# Antibody Fv mutations at the surface of MAF1

The target is MAF1, a eukaryotic repressor of RNA polymerase III transcription. Its site is largely helical and mixes charged side chains with hydrophobic patches. All structures and outcomes described here are computed, and none is measured.

Target sequence: MLATMKLIENSDLSRITALLDRFDASDRVFDVKLELLAFSAKRSDGSIKHLQHAEYFSYLMNHCFPDYSFSHLSMKHFKQVKNLGAVINNIDYNLSFIVERFVPGFAKDFWVVIMDIMPIKDVDIYTYDYSGEDGPFNEGSCLQSFNYFFLDKRQQLVLFLCCMTTGKCNSNQRLRDDQSFTTPCYQENVSSCNEEDCLSDFEVPETMT

Starting Fv: VH: EVQLVQSGAEVKKPGASVKVSCKASGYTSSLRGVYWVRQAPGQGLEWIGEIAALFDDTNFNEKFKSRATLTVDTSTSTAYLELSSLRSEDTAVYYCARGLFYDYWGQGTLVTVSS VL: DIQMTQSPSSLSASVGDRVTITCKASQNVNKGFAWFQQKPGKAPKGLIYSVSNLESGVPSRFSGSGSGTDFTLTISSLQPEDFATYYCQQIGSYPPTFGQGTKVEIK

The predicted pose of the binder on its target:
């Protein structure tokens, strides 16, 4: 057990996560991880612990993706995001406004919960820059993904939000035959069956800004 | 951990107004989203409306929209439902609730509307 | 408005019985669906949220299932404290609506 890190149970986050777990948004399905970590900056002897952000981020990622290991990551694998407006817009455009069409009021509820946990104007924001073959973001079914770590040093909290989108097939077939067709969505269309929009293929500029 | 404590029972005449309060306490002092639901004696549950105080946003069941007002006083962590032009069929227990899927409920406030 | 229809409207069962209550929505409500328990003179209490997730402190004899328009609450072994009225709820469309309730009486 790590004496300096603890996952925090939050009922509001649990309800959001339960609603968003494999949420069917007609042409796509969301898989969302939303987790809160508390950490301690001080050692038991009263000295200030060396703050290693990658340790906290890797802990959260290992928890959310138990089939993978992120223990080898360092701060070089994470990019700090300075533009809060861009972060909010990306989350809204790719998640909360889409869910809103199926659960009215969701976008407001979502941001109220986040802001109750931490003042996102005053936190450092990081994203995992995934470029390797190993990871949930590089799997063939993942069309799009984003992730953010919201680090609040004052409250000693990290909020991790990860959204992965998988397509529902846009089949050109007139009929479905439940007996013969296992049709993995093949990347033929703009958004739903595309080849991985997830990352190992992404150009650095989107992840660097 | 969150507790919602509502104001006491009220007896009103037709045509009057009532204002029911709902005070949050416990680990959260913020009223993120407050929902109001009523239950007439021996009847089911009926949604009245909601307020998302952070955005000054309200939504009402059309049945109540012309007569209901929802407010939140963030300094006291207290939400209010005001219902005007009361009729006998408004006799019910009025509940406040919060959270996605209404995970916390107040104890209810009986409002009786009679001659 | 989405109509939520529960079946049965009431039932009587013995301690230890398996009880099943169904709820049908007039339109797809996705995962915006929950179950509540209400005892006489008390506020409703959350039981199951987002179709199948037990609220904290709810005994494991309760379970929820279903998708889209058809939902089921199951009590695997009825206990004396389970005497109550059960309501389903949708939040997948405005206005949120509740089923008419199912009263469970212990023989």

H: and L: mark the binder's heavy and light chains, numbered sequentially along each chain, and unprefixed residues belong to the target. Each design is built on and compared with the reference, the best design so far, which is initially the starting Fv.

## CDR-H3 and the light-chain contacts

H:L100N is predicted to diminish binding sharply. The CDR-H3 leucine packs against R15 and I16, whereas the asparagine variant has no reliable pose. A small polar amide is probably a poor substitute for that hydrophobic surface.

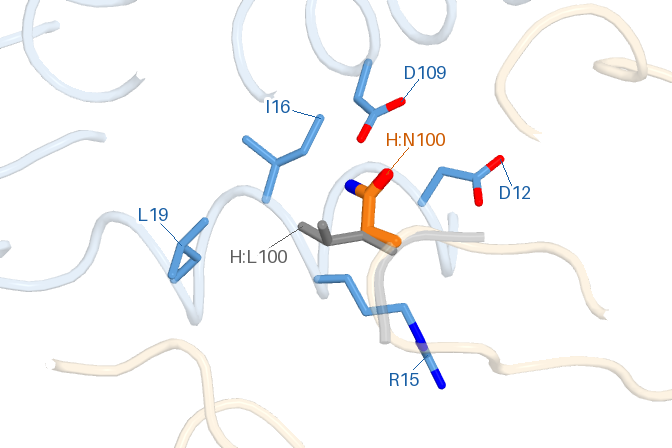
H:L100N overlaid on the reference pose near D12, R15, I16, L19 and D109, with the old side chain gray, the new one orange and target residues blue. In every panel, a dashed line is a polar contact in that particular model; a bond that most other predictions lack is treated as absent in the text.

L:N30R ranks better and becomes the reference. In CDR-L1, asparagine lies against F23 and hydrogen-bonds to the D24 backbone. Arginine keeps that bond and packs on F102, although L:K31 loses contact with L19. The longer side chain plausibly helps by reaching an aromatic ring while still donating a hydrogen bond.

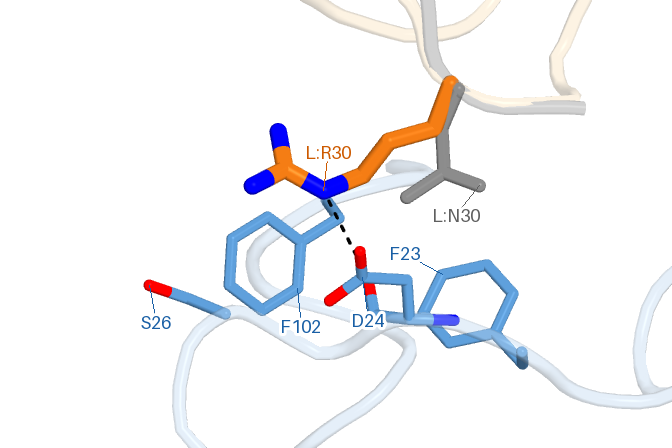
L:N30R with F23, D24, S26 and F102.

L:K31T + L:S93F is far inferior by the score. In the reference, L:K31 hydrogen-bonds to the backbone of A18 and D21, and L:S93 in CDR-L3 only grazes P104. The variant cannot be placed with confidence. Threonine may be too short to replace those bonds, but the two mutations' effects cannot be separated.

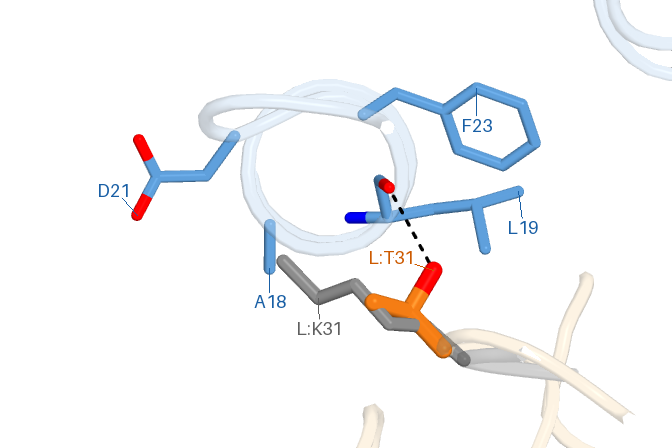
L:K31T with A18, L19, D21 and F23.

L:N53S is expected to enhance affinity and is carried forward. This CDR-L2 position makes only glancing contact with A18 before and after, so local contacts do not explain the gain. Elsewhere, H:Y27 and H:T28 engage D116 and H:L100 meets V103, suggesting a shift in the overall fit.

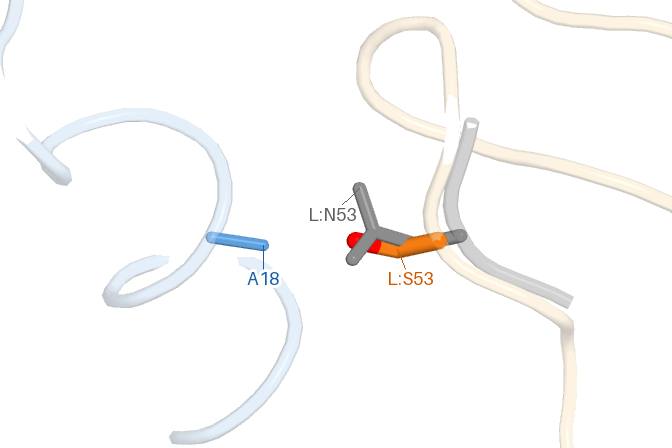
L:N53S beside A18.

L:R30V ranks much worse. Valine packs against F23 and F102, as arginine does in the current reference, but cannot supply a side-chain hydrogen bond to the D24 backbone. Several heavy-chain contacts also change. Both asparagine and arginine make that bond, which suggests that hydrophobic packing alone is insufficient here.

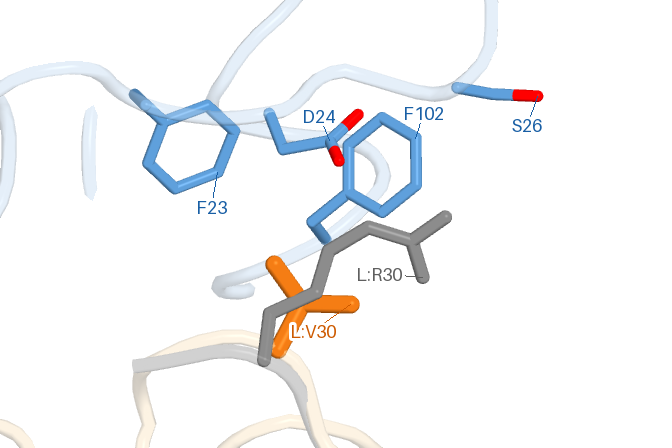
L:R30V with F23, D24, S26 and F102.

## The heavy-chain loops and the CDR-L3 edge

H:G99F is predicted to diminish binding greatly. The CDR-H3 glycine scarcely reaches D109, while phenylalanine packs on D109 and V112. However, H:L100 loses V103, H:Y27 loses D116, and H:Y104 loses a hydrogen bond to D12. Despite some new contacts elsewhere, the ring may distort the loop or displace its neighbors.

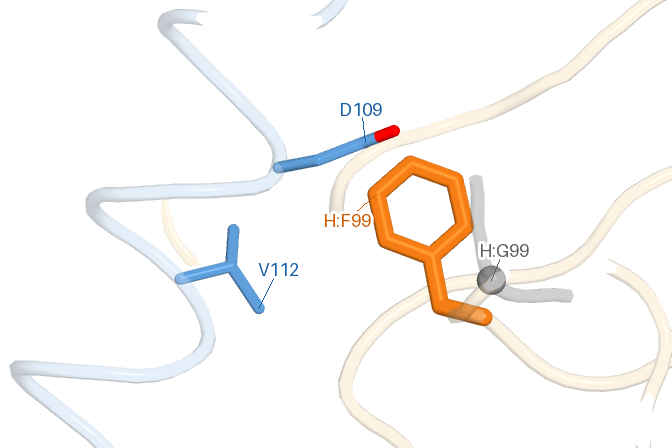
H:G99F with D109 and V112.

H:L100S is expected to reduce affinity severely. In this reference the leucine rests against V103, G105, F106 and D109, and no dependable pose emerges with serine. As with asparagine, the likely cause is the loss of nonpolar bulk.

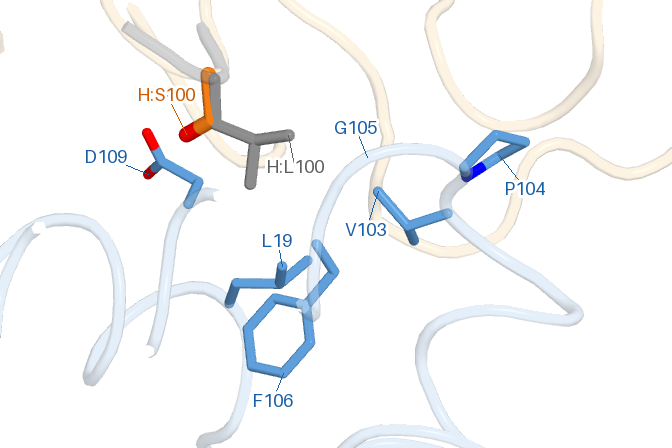
H:L100S overlaid on the reference pose near L19, V103, P104, G105, F106 and D109.

H:L54K ranks worse. The CDR-H2 leucine only brushes V112 and M115, and lysine packs on M115. Meanwhile H:T28 loses its bond to D116, and H:L100 trades V103 and G105 for R15 and I16. The added charge finds no salt-bridge partner, which may contribute to the decline.

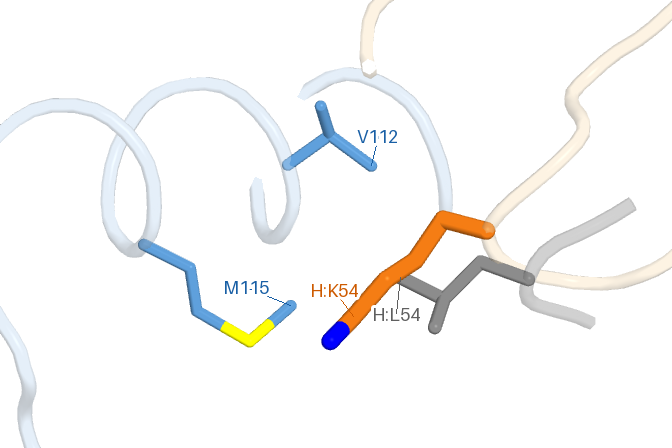
H:L54K with V112 and M115.

L:S93Y is markedly inferior by the score. Tyrosine, like serine, sits at the fringe of P104, and H:Y27 loses its packing on D116. These contacts do little to explain so large a drop. The result does raise the possibility that phenylalanine at this position contributed to the earlier decline with L:K31T + L:S93F.

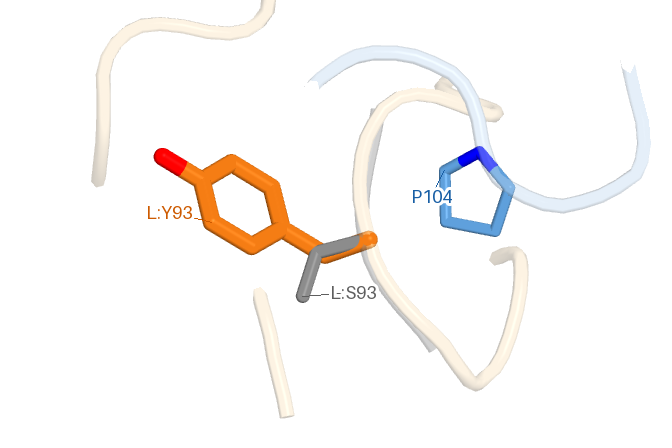
L:S93Y beside P104.

## The acidic helix face and the P104 loop

H:G33R + L:Y94R is predicted to boost binding, and the pair enters the reference. In CDR-H1, glycine has no stable target contact, whereas arginine packs against D109 and forms a salt bridge with it. In CDR-L3, arginine takes over tyrosine's packing on P104.

The neighboring H:R32 exchanges its D109 salt bridge for one with D116, which H:Y27 and H:T28 release, and H:L100 gains packing and a backbone hydrogen bond with R15. Better charge pairing along the acidic helix is a plausible explanation, but neither mutation is tested alone.

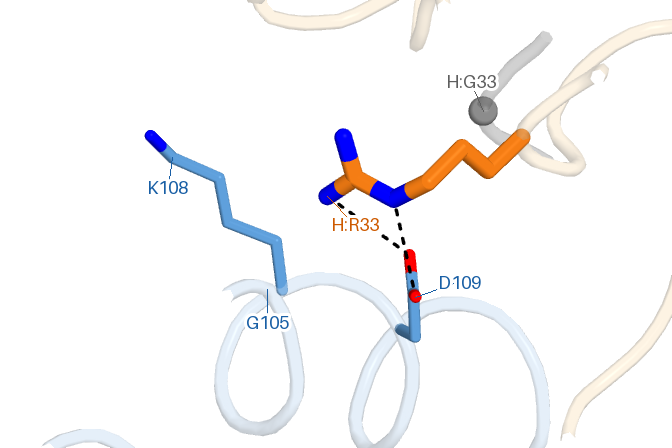
H:G33R with G105, K108 and D109.

With H:F55W + L:G92L, expected affinity is greatly reduced. Tryptophan in CDR-H2 retains phenylalanine's contacts with K108, V112 and P205. Leucine in CDR-L3 packs on F102 and V103, which glycine only skims. L:K31 gains a salt bridge with D21, but the H:D57–K108 salt bridge, H:R32–V112 packing and H:L100–R15 hydrogen bond disappear. Added bulk at either position may disturb the fit.

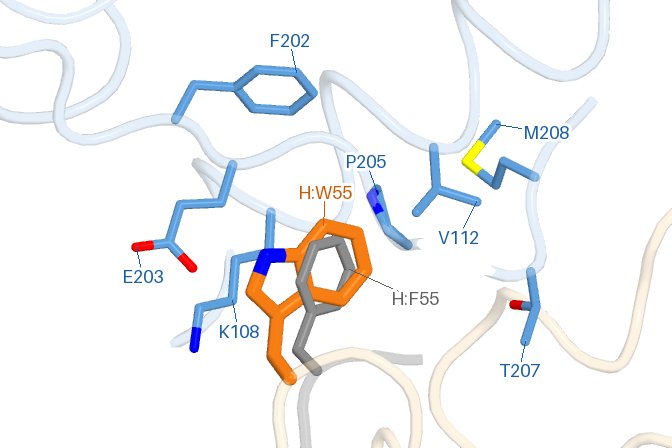
H:F55W with K108, V112, F202, E203, P205, T207 and M208.

H:R32Y + L:P96V ranks about level with the reference and is not kept. Tyrosine replaces arginine's salt bridges to D12 and D116 with hydrogen bonds and packs on V112 and D116. Neither residue at L:96 makes a lasting target contact. A neutral donor may therefore serve at H:32, although the two mutations could offset each other.

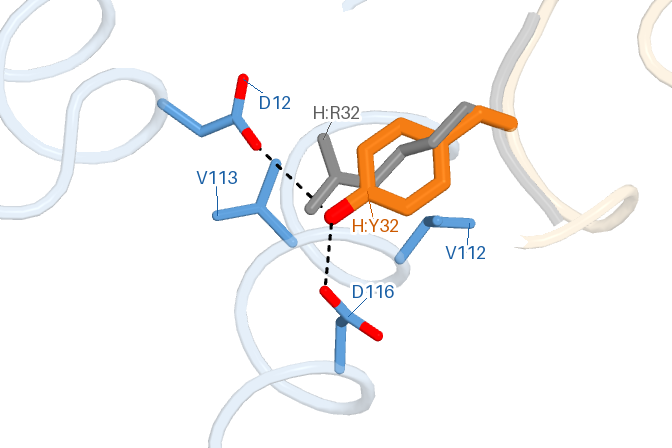
H:R32Y with D12, V112, V113 and D116.

L:G92A leaves predicted binding essentially unchanged and is also set aside. Alanine, like glycine, makes only light contact with F102, V103 and P104. H:R32 gains V113, while H:L100 and H:F101 each lose an interaction with R15. A methyl group appears to be tolerated without benefit.

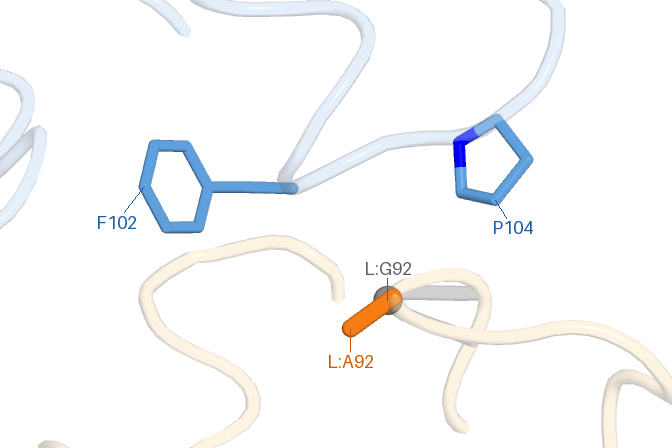
L:G92A with F102 and P104.

## CDR-H2 and the CDR-H3 tip

H:L54H + H:L100M is comparable by the score, so the reference stands. Histidine contacts P205 in place of leucine's T207. Methionine keeps I16 and adds F106 but gives up the packing and backbone hydrogen bond with R15. L:K31 also trades its A18 bond for a salt bridge with D21. The result is consistent with H:100 accepting another sizeable hydrophobic residue.

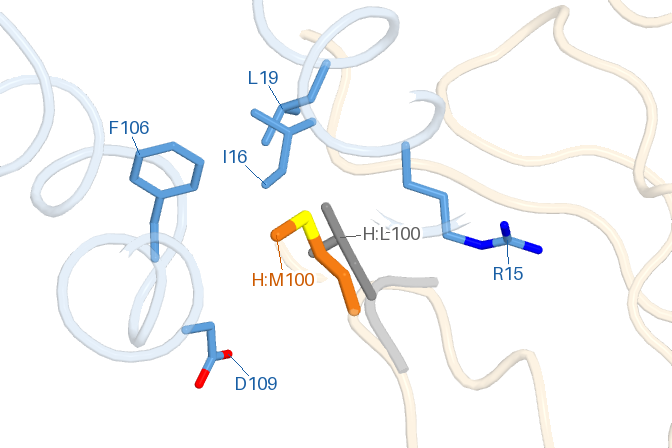
H:L100M with R15, I16, L19, F106 and D109.

H:L100N, applied to the current reference, again ranks far worse. Leucine here packs on R15 and I16, and the asparagine variant's placement is once more uncertain. The accumulated mutations do not appear to compensate for a polar side chain at this position.

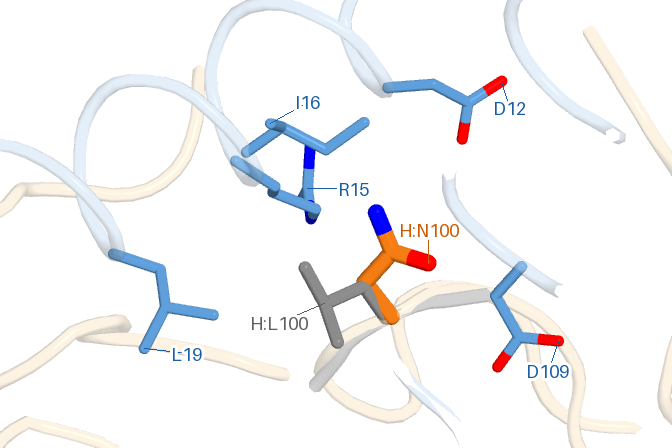
H:L100N overlaid on the reference pose near D12, R15, I16, L19 and D109.

## The overall interface

The best design carries L:N30R + L:N53S + H:G33R + L:Y94R. It ranks far better than the starting Fv, and its interface is predicted with confidence.

Final Fv: VH: EVQLVQSGAEVKKPGASVKVSCKASGYTSSLRRVYWVRQAPGQGLEWIGEIAALFDDTNFNEKFKSRATLTVDTSTSTAYLELSSLRSEDTAVYYCARGLFYDYWGQGTLVTVSS VL: DIQMTQSPSSLSASVGDRVTITCKASQNVRKGFAWFQQKPGKAPKGLIYSVSSLESGVPSRFSGSGSGTDFTLTISSLQPEDFATYYCQQIGSRPPTFGQGTKVEIK

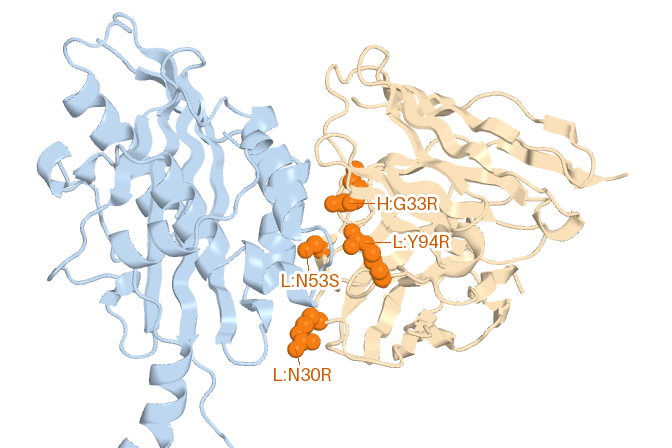
The final complex, with the target pale blue, the binder pale orange and side chains that differ from the start as orange spheres.

The predictions favor a sizeable hydrophobic side chain at H:100, against R15 and I16, with H:F101 covering L19 nearby. The acidic residues D12, D109 and D116 suit basic or hydrogen-bonding partners, supplied by H:R32, H:R33 and H:Y27. Conversely, R15 pairs with H:D103 and L:E55, and K108 with H:D57, while H:F55 covers V112.

On the light chain, the predictions favor a long donor at L:30 that reaches the D24 backbone while packing on F23 and F102. L:K31 and L:S50 bond to the backbone around A18, L:R94 lies against P104, and serine is preferred to asparagine at L:53.

They disfavor small polar residues at H:100, valine at L:30, lysine at H:54, and aromatic rings replacing H:G99 or L:S93. Enlarging H:F55 and L:G92 together is also unfavorable. On this surface, added packing does not reliably improve predicted binding, particularly when existing hydrogen bonds and salt bridges are lost.